The target is a plant (Euphyllophyta) 14-3-3 domain-containing protein: MEDPSRDANVYMAKLAEQAERYEEMVDYMEKVVKCSGEELTVEERNLLSVAYKNIVGSRRASWRIVSSIEQKEESKGNDEHVGLIRDYRIKVEGELSNICQNILSLLDSHLIPSAASHESKVFYLKMKGDYHRYLAEFKTGAERKEAAENTLLAYKSAQVIYFFYIMYMLLL

The starting binder is a nanobody: QVQLVESGGGLVQVGGSLRLSCVVSGSIVFTNPIGWYRQAPGKRREMVADISYSGYAKYAGSVKGRFTISRDNAKKTSYLQMNNVKPEDTGVYYCRLKDWRSYWGQGTQVTVSS

Folding the sequences together gives this model.
């Protein structure tokens, strides 16, 4: 009886994926992450990854489109349109920032601390690198530099763990 | 954790004024639209006003000319100035931040008395 809601949340996340309702899919998978101190299964962490990839992916695509249109309107001198487009880009950038912060927080507070195997740690550290990289795509100045540094640190950490584990297995 | 907290509700006389505040706290970038909704007893929750990051405001027809929405982006706060209030303005007022998720406050009661 410890996890009747866990099985239900996993089922609903799969249903939400099939229905292409990815924000809801994230909500269900967050409940799974927070439900107990137990490590996610391979299936569960793949569902979490798919959910976040979809919601962040749609905003990344939106950001590229809106940024392209903004540049076009700037070159035309359409000041009223440029103002509207900038407000819309700022909205999309806020969503991108908040999605990335949400998954990075889950990784740092729940997923990485609970990862028992080298394979799980590599998976989550790569994921951490990915979401810092997405921040770097639209952030500027000091924020971009910080995101780029965090991207490299996370990927290097994953790489070091992977190579050390492979070398250890080969030496045994 | 993102949290929205409304304040400034209370009892106000018909024709009077009241100012509501909504403070957004937690780790969130405050660049998406924020709005005010209200729910009268026995009615559905309805939009009252909404404001973009740049200050572009929209209003329900029933409150145009009487209510003014604003935001202070540095303080992560939205204000609803309610002037010339009417009995039909009575209800629980909620703020809503429209991000990739909707974030709602718990509401503040406004009661307009004759």
């Amino acid at each position: 009886m410890e996890d009747p809601s866990r099985d239900a949340n996993v089922y609903m996340a799969k249903l939400a994926e099939q229905a292409e309702r990815y924000e809801e899919m994230v909500d269900y998978m967050e409940k799974v992450v927070k439900c107990s101190g137990e490590e996610l299964t391979v299936e569960e962490r793949n569902l979490l990854s798919v959910a976040y990839k979809n919601i962040v992916g749609s905003r990344r695509a939106s950001w590229r489109i809106v940024s392209s249109i903004e540049q076009k309107e700037e070159s035309k001198g359409n000041d009223e349109h440029v103002g509207l487009i900038r407000d819309y880009r700022i909205k999309v950038e806020g969503e991108l920032s908040n999605i990335c912060q949400n998954i990075l927080s889950l990784l740092d507070s729940h997923l990485i601390p609970s990862a028992a195997s080298h394979e799980s740690k590599v998976f989550y550290l790569k994921m951490k690198g990915d979401y810092h990289r997405y921040l770097a795509e639209f952030k500027t100045g000091a924020e971009r530099k910080e995101a780029a540094e965090n991207t490299l640190l996370a990927y290097k950490s994953a790489q070091v763990i992977y190579f050390f584990y492979i070398m250890y297995m080969l030496l045994l | 954790q993102v949290q929205l907290v409304e304040s400034g509700g209370g009892l106000v006389q018909v024709g009077g004024s009241l100012r509501l505040s909504c403070v957004v706290s937690g780790s969130i970038v405050f660049t998406n639209p924020i709005g005010w909704y209200r729910q009268a007893p026995g009615k559905r929750r309805e939009m009252v006003a909404d404001i973009s990051y740049s200050g572009y405001a929209k209003y329900a027809g029933s409150v145009k000319g009487r209510f003014t929405i604003s935001r202070d982006n540095a303080k992560k706060t939205s204000y609803l100035q309610m002037n010339n209030v009417k009995p039909e303005d009575t209800g629980v007022y909620y703020c809503r931040l429209k991000d990739w998720r909707s974030y709602w406050g718990q509401g503040t009661q406004v009661t307009v008395s004759s």

The site is a helical surface where target Val26, Ile55 and Ile99 form a hydrophobic patch near acidic Asp27, Glu30 and Glu95. The nanobody's CDR3 loop covers this patch, while CDR1 and CDR2 meet the target between Asp87 and Asn98. Numbering is sequential along each chain, not an antibody scheme. All structures and binding outcomes here are computed, and none is measured in an assay. Each round mutates the template, the best design so far.

Q: In round 1, what do binder Trp100 to Lys and Arg101 to Tyr do?

A: They are expected to reduce affinity sharply, and the variant cannot be placed reliably. In the template's CDR3, Trp100 covers the hydrophobic patch and Arg101 forms salt bridges with target Asp27 and Glu30. The mutations probably spoil both matches.

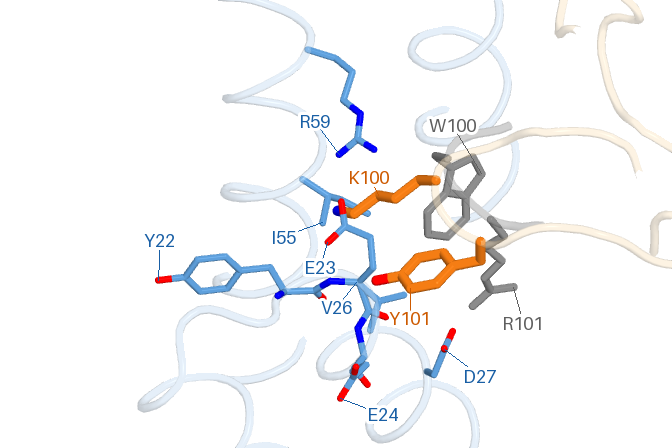
Trp100 to Lys and Arg101 to Tyr are overlaid on the template's pose, with old side chains gray, new ones orange, and target residues including Val26, Asp27 and Ile55 blue. Only one of the repeated predictions is pictured each time, with dashes for its possible hydrogen bonds; a bond that most other predictions lack is treated as absent in the text.

Q: What about Asn32 to Tyr, Asp99 to His, Trp100 to Thr and Arg101 to Asp in round 2?

A: The variant scores far below the template, with no dependable pose. Threonine offers the patch little surface, and binder Asp101 may repel target Asp27 and Glu30. The other mutations, beside target Lys91 and Asn98, could also contribute.

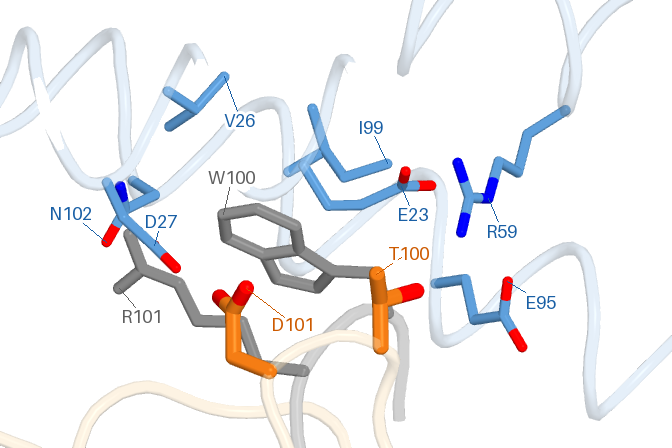
Trp100 to Thr and Arg101 to Asp are overlaid near target Val26, Asp27 and Ile99.

Q: How does round 3 fare with Thr31 to Val and Trp100 to His?

A: The predicted effect is strongly negative, and the pose is uncertain. Valine lacks the hydroxyl that CDR1's Thr31 offers the backbone of target Ile90. Histidine, smaller and more polar than tryptophan, probably suits the patch poorly.

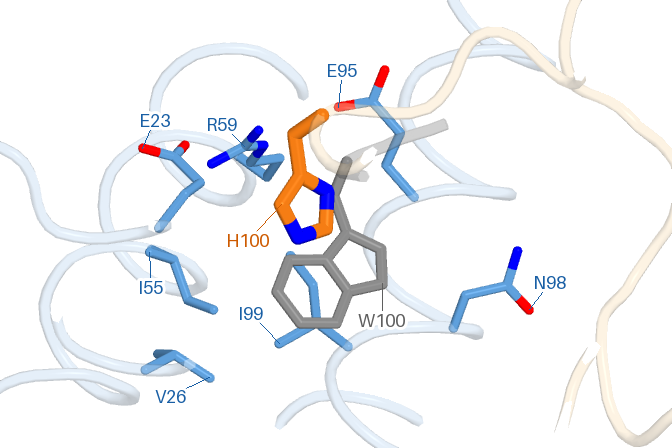
Trp100 to His is overlaid near target Val26, Ile55 and Ile99.

Q: What follows from Val29 to Asp alone in round 4?

A: The nanobody is predicted to bind much more weakly, without a reliable pose. Val29 in CDR1 rests against target Gly94 and Ser97, with a backbone hydrogen bond to Asn98. In this template, a charge there may cost more in lost hydration than it recovers.

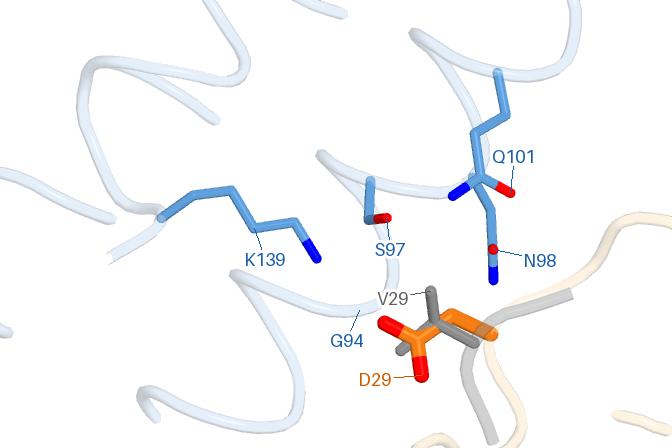
Val29 to Asp appears with target Gly94, Ser97 and Asn98.

Q: Round 5 combines Ile28 to Val, Thr31 to Ser, Ser52 to Gly and Trp100 to Phe. What happens?

A: The modelled interface deteriorates. Binder Val28 and Ser31 only graze target Asn98 and Ile90, respectively, and Gly52 loses a faint contact with Asp87. Phe100 keeps most of the patch but misses target Val26. Shrinking these side chains together plausibly loosens the fit.

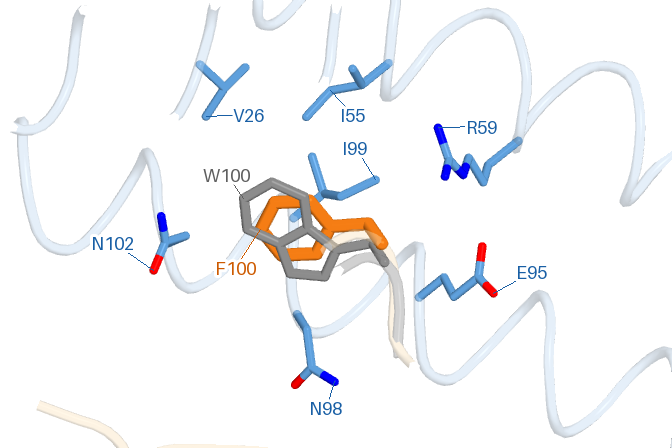
Trp100 to Phe is shown among target Val26, Ile55 and Ile99.

Q: What does Pro33 to Arg do in round 6?

A: It is expected to enhance affinity and enters the template. Pro33 in CDR1 lies against target Lys91, whereas arginine makes no lasting target contact, so the contacts do not explain the gain.

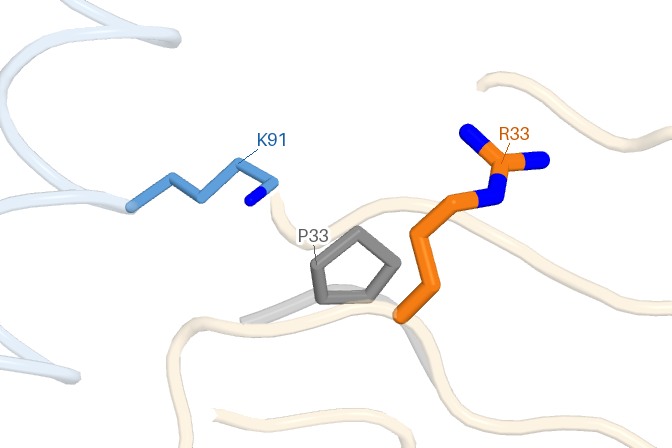
Pro33 to Arg is shown with target Lys91.

Q: How do Asp99 to Ser and Trp100 to Phe fare in round 7?

A: The modelled interface improves, and both are kept. Serine preserves the hydrogen bond to target Asn98 while removing a negative charge near Glu95, which probably relieves repulsion. Phenylalanine still meets target Ile55, Asn98, Ile99 and Asn102. Elsewhere, binder Ser52 gains a hydrogen bond to target Asp87, while binder Thr31 and Asn32 lose theirs to Ile90 and Glu95. Neither mutation can take sole credit.

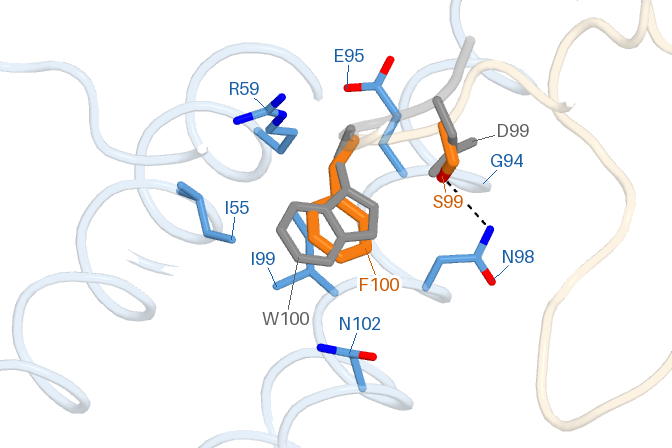
Asp99 to Ser and Trp100 to Phe appear with target Ile55, Glu95 and Asn98.

Q: What comes of Val29 to Asp with Ser52 to Gly in round 8?

A: This pair scores far below the template and yields no trustworthy pose. Aspartate replaces a nonpolar contact with target Ser97, and glycine removes the CDR2 hydroxyl that bonds to target Asp87. Either could matter.

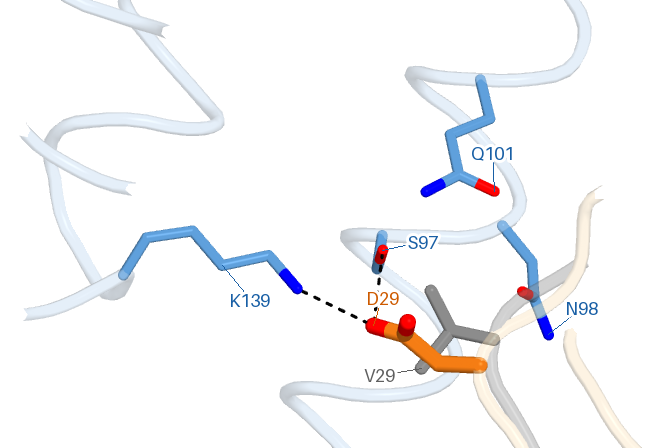
Val29 to Asp is drawn with target Ser97, Asn98 and Lys139.

Q: Round 9 brings Asn32 to Tyr, Tyr53 to Ile, Phe100 to Asp and Arg101 to Lys. What is the result?

A: Binding is predicted to be far weaker, and the pose is unresolved. A carboxylate facing target Ile55 and Ile99 is a likely liability. However, the other mutations also alter residues that contact target Lys91, Ile90 and the Asp27 and Glu30 pair.

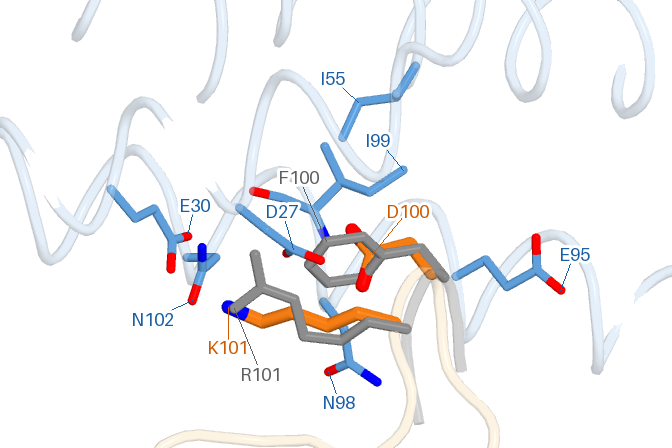
Phe100 to Asp and Arg101 to Lys are overlaid near target Asp27, Glu30 and Ile55.

Q: What about Val29 to Asp with Ser54 to Thr in round 10?

A: The modelled interface deteriorates markedly. Binder Asp29 gains a hydrogen bond to target Ser97 and a salt bridge with Lys139. Yet the pose shifts, and CDR2 positions 52 and 54 lose their hydrogen bonds to target Asp87, which also loses contact with binder Tyr56. A new salt bridge need not improve the whole interface.

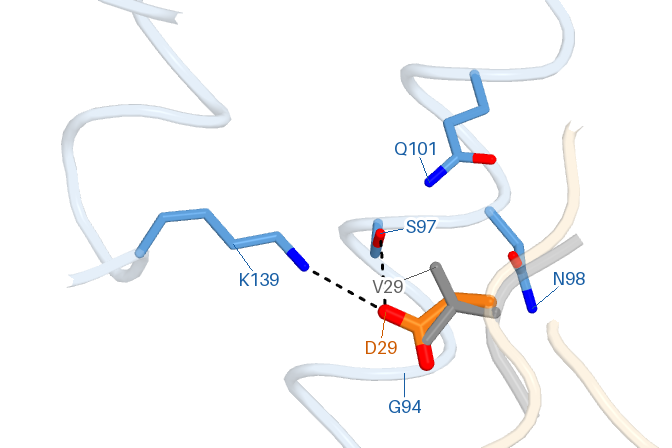
Val29 to Asp is seen beside target Gly94, Ser97 and Lys139.

Q: In round 11, what do Ser27 to Gly, Ser52 to His, Tyr56 to Arg and Ser99 to Asn do?

A: They are expected to reduce affinity greatly, and no clear pose emerges. Larger residues may disrupt the hydrogen bonds from binder Ser52 and Ser99 to target Asp87 and Asn98. The tyrosine ring lying against target Leu84 and Asp87 also disappears.

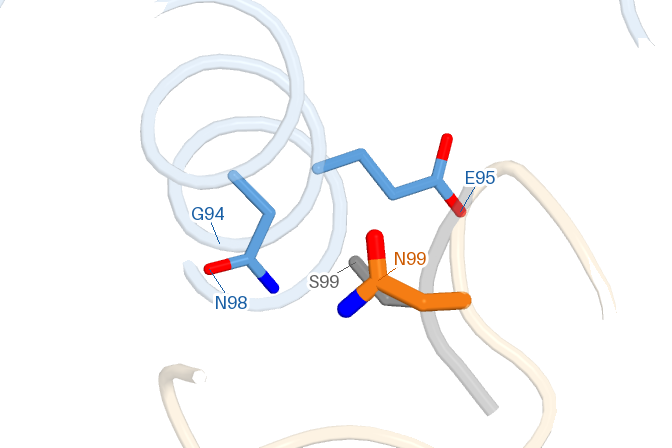
Ser99 to Asn appears with target Gly94, Glu95 and Asn98.

Q: How does round 12 turn out, with Val29 to Asp and Lys98 to Asn?

A: The predicted effect is strongly negative, leaving the placement uncertain. Binder Lys98 in CDR3 has no stable target contact, so suspicion falls on replacing the valine beside target Ser97, although indirect effects remain possible.

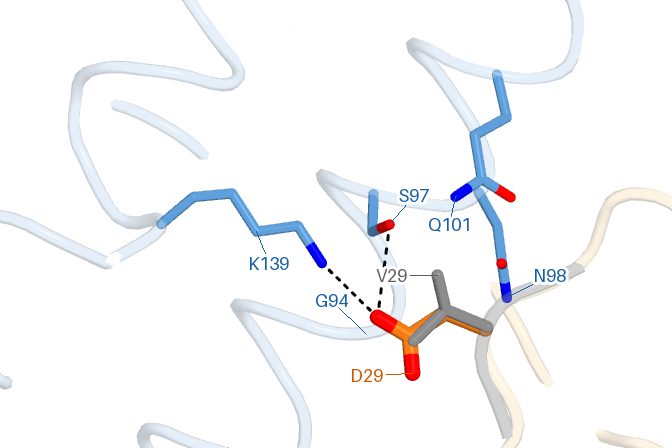
Val29 to Asp is shown near target Ser97, Asn98 and Gln101.

Q: What happens with Ser99 to Asn and Phe100 to Trp in round 13?

A: The variant scores far below the template and lacks a reliable pose. Tryptophan fits the patch in earlier templates, so the trouble may be asparagine disturbing the hydrogen bond to target Asn98, or the two larger neighbours crowding each other.

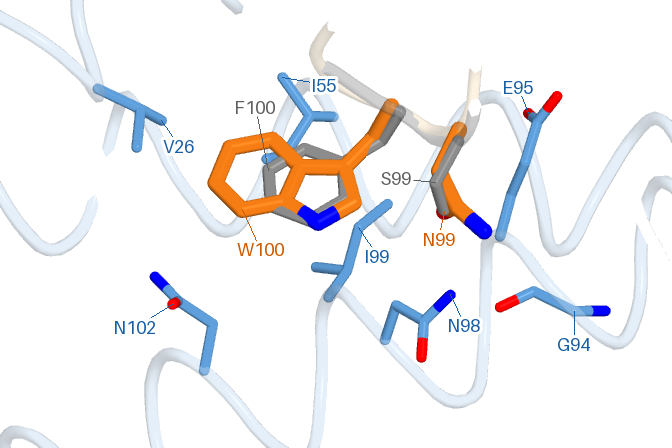
Ser99 to Asn and Phe100 to Trp appear with target Val26, Ile55 and Asn98.

Q: What does Ser102 to Val do in round 14?

A: The nanobody is predicted to bind much more weakly. Neither side chain at this CDR3 position steadily touches the target. Binder Ile28 loses contact with target Asn98, but that hardly explains so large an effect.

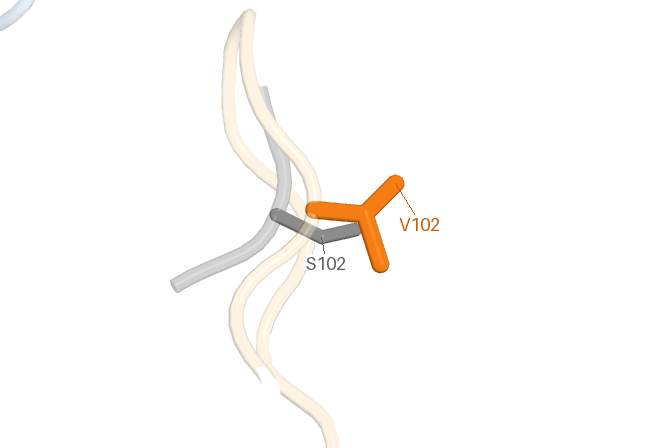
Ser102 to Val is shown with no target residue close enough to draw.

Q: Round 15 combines Val29 to Asp, Thr31 to Asn, Tyr56 to Thr and Lys98 to Asn. How does it fare?

A: It is predicted to bind more tightly and becomes the template. Binder Asp29 keeps the backbone bond to target Asn98, adding a hydrogen bond to Ser97 and a salt bridge with Lys139. Binder Asn31 still meets target Ile90, and Phe100 gains contact with Glu95. Meanwhile, binder Thr56 leaves the target, and Ser52 loses its bond to Asp87. Only Asn31 and Thr56 distinguish this variant from round 12, so one or both apparently let the aspartate be accommodated.

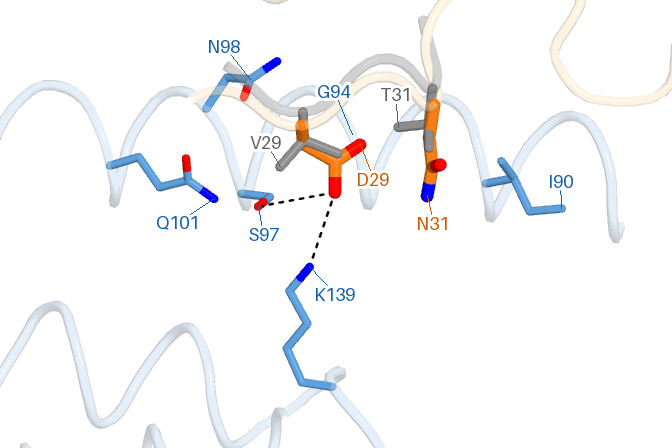
Val29 to Asp and Thr31 to Asn appear with target Ile90, Ser97 and Lys139.

Q: What follows from Asn32 to Tyr alone in round 16?

A: The predicted effect is severely negative, with no dependable pose. Asn32 in CDR1 sits against target Gly94 and hydrogen bonds to the backbone of Lys91 and Glu95. A bulky ring probably cannot fit so close to the helix.

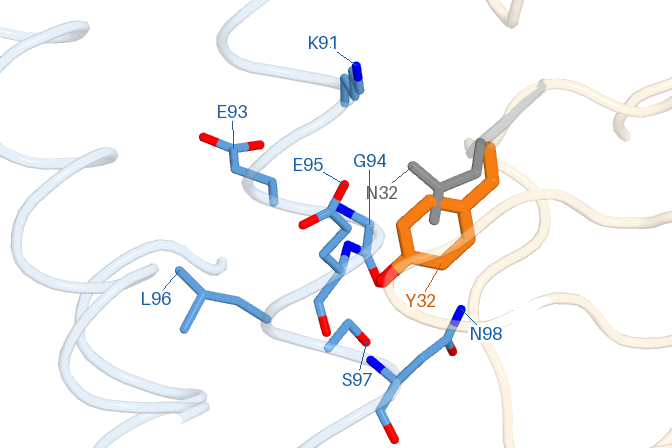
Asn32 to Tyr is overlaid near target Lys91, Gly94 and Glu95.

Q: What does Ile28 to Tyr do in round 17?

A: It scores below the template. This CDR1 position trades contact with target Asn98 for Ser97, Gln101 and Leu135. The wider reach apparently does not compensate for the isoleucine's fit.

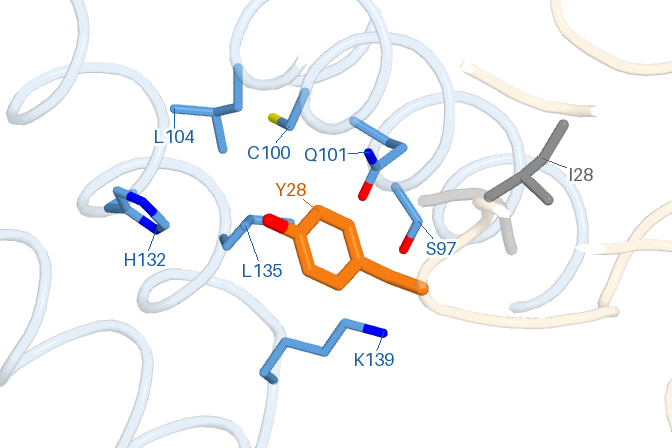
Ile28 to Tyr is shown near target Ser97, Gln101 and Leu135, with the template overlaid on the new pose.

The best design comes from round 15 and is predicted to bind far more tightly than the start, with a confidently modelled interface. It carries Val29 to Asp, Thr31 to Asn, Pro33 to Arg, Tyr56 to Thr, Lys98 to Asn, Asp99 to Ser and Trp100 to Phe.

Its sequence is: QVQLVESGGGLVQVGGSLRLSCVVSGSIDFNNRIGWYRQAPGKRREMVADISYSGTAKYAGSVKGRFTISRDNAKKTSYLQMNNVKPEDTGVYYCRLNSFRSYWGQGTQVTVSS

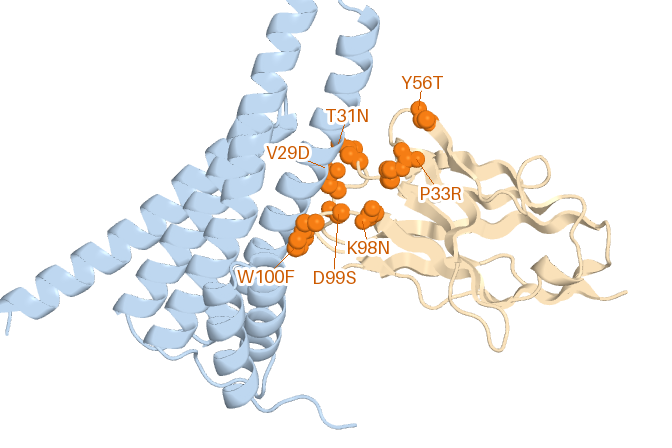
The final complex shows the target in pale blue and the binder in pale orange, with mutated side chains as orange spheres.

Against this target, the predictions favor a CDR3 with a hydrophobic aromatic at 100 over target Ile55 and Ile99, arginine at 101 facing Asp27 and Glu30, and a small, neutral residue at 99 that hydrogen bonds to Asn98. In CDR1 they favor isoleucine at 28 against target Asn98 and a compact asparagine at 32 along the helix backbone. In CDR2, Tyr53 covers target Ile90 and Ser54 bonds to Asp87. Binder Arg33 is favored for reasons the contacts do not reveal.

Binder Asp29 can pair with target Lys139, but is favored only alongside the other round 15 mutations. The predictions argue against bulk at binder position 32 and valine at 102. Less certainly, because these appear only in combinations, they also disfavor polar or charged residues at 100, asparagine at 99 and replacing Arg101.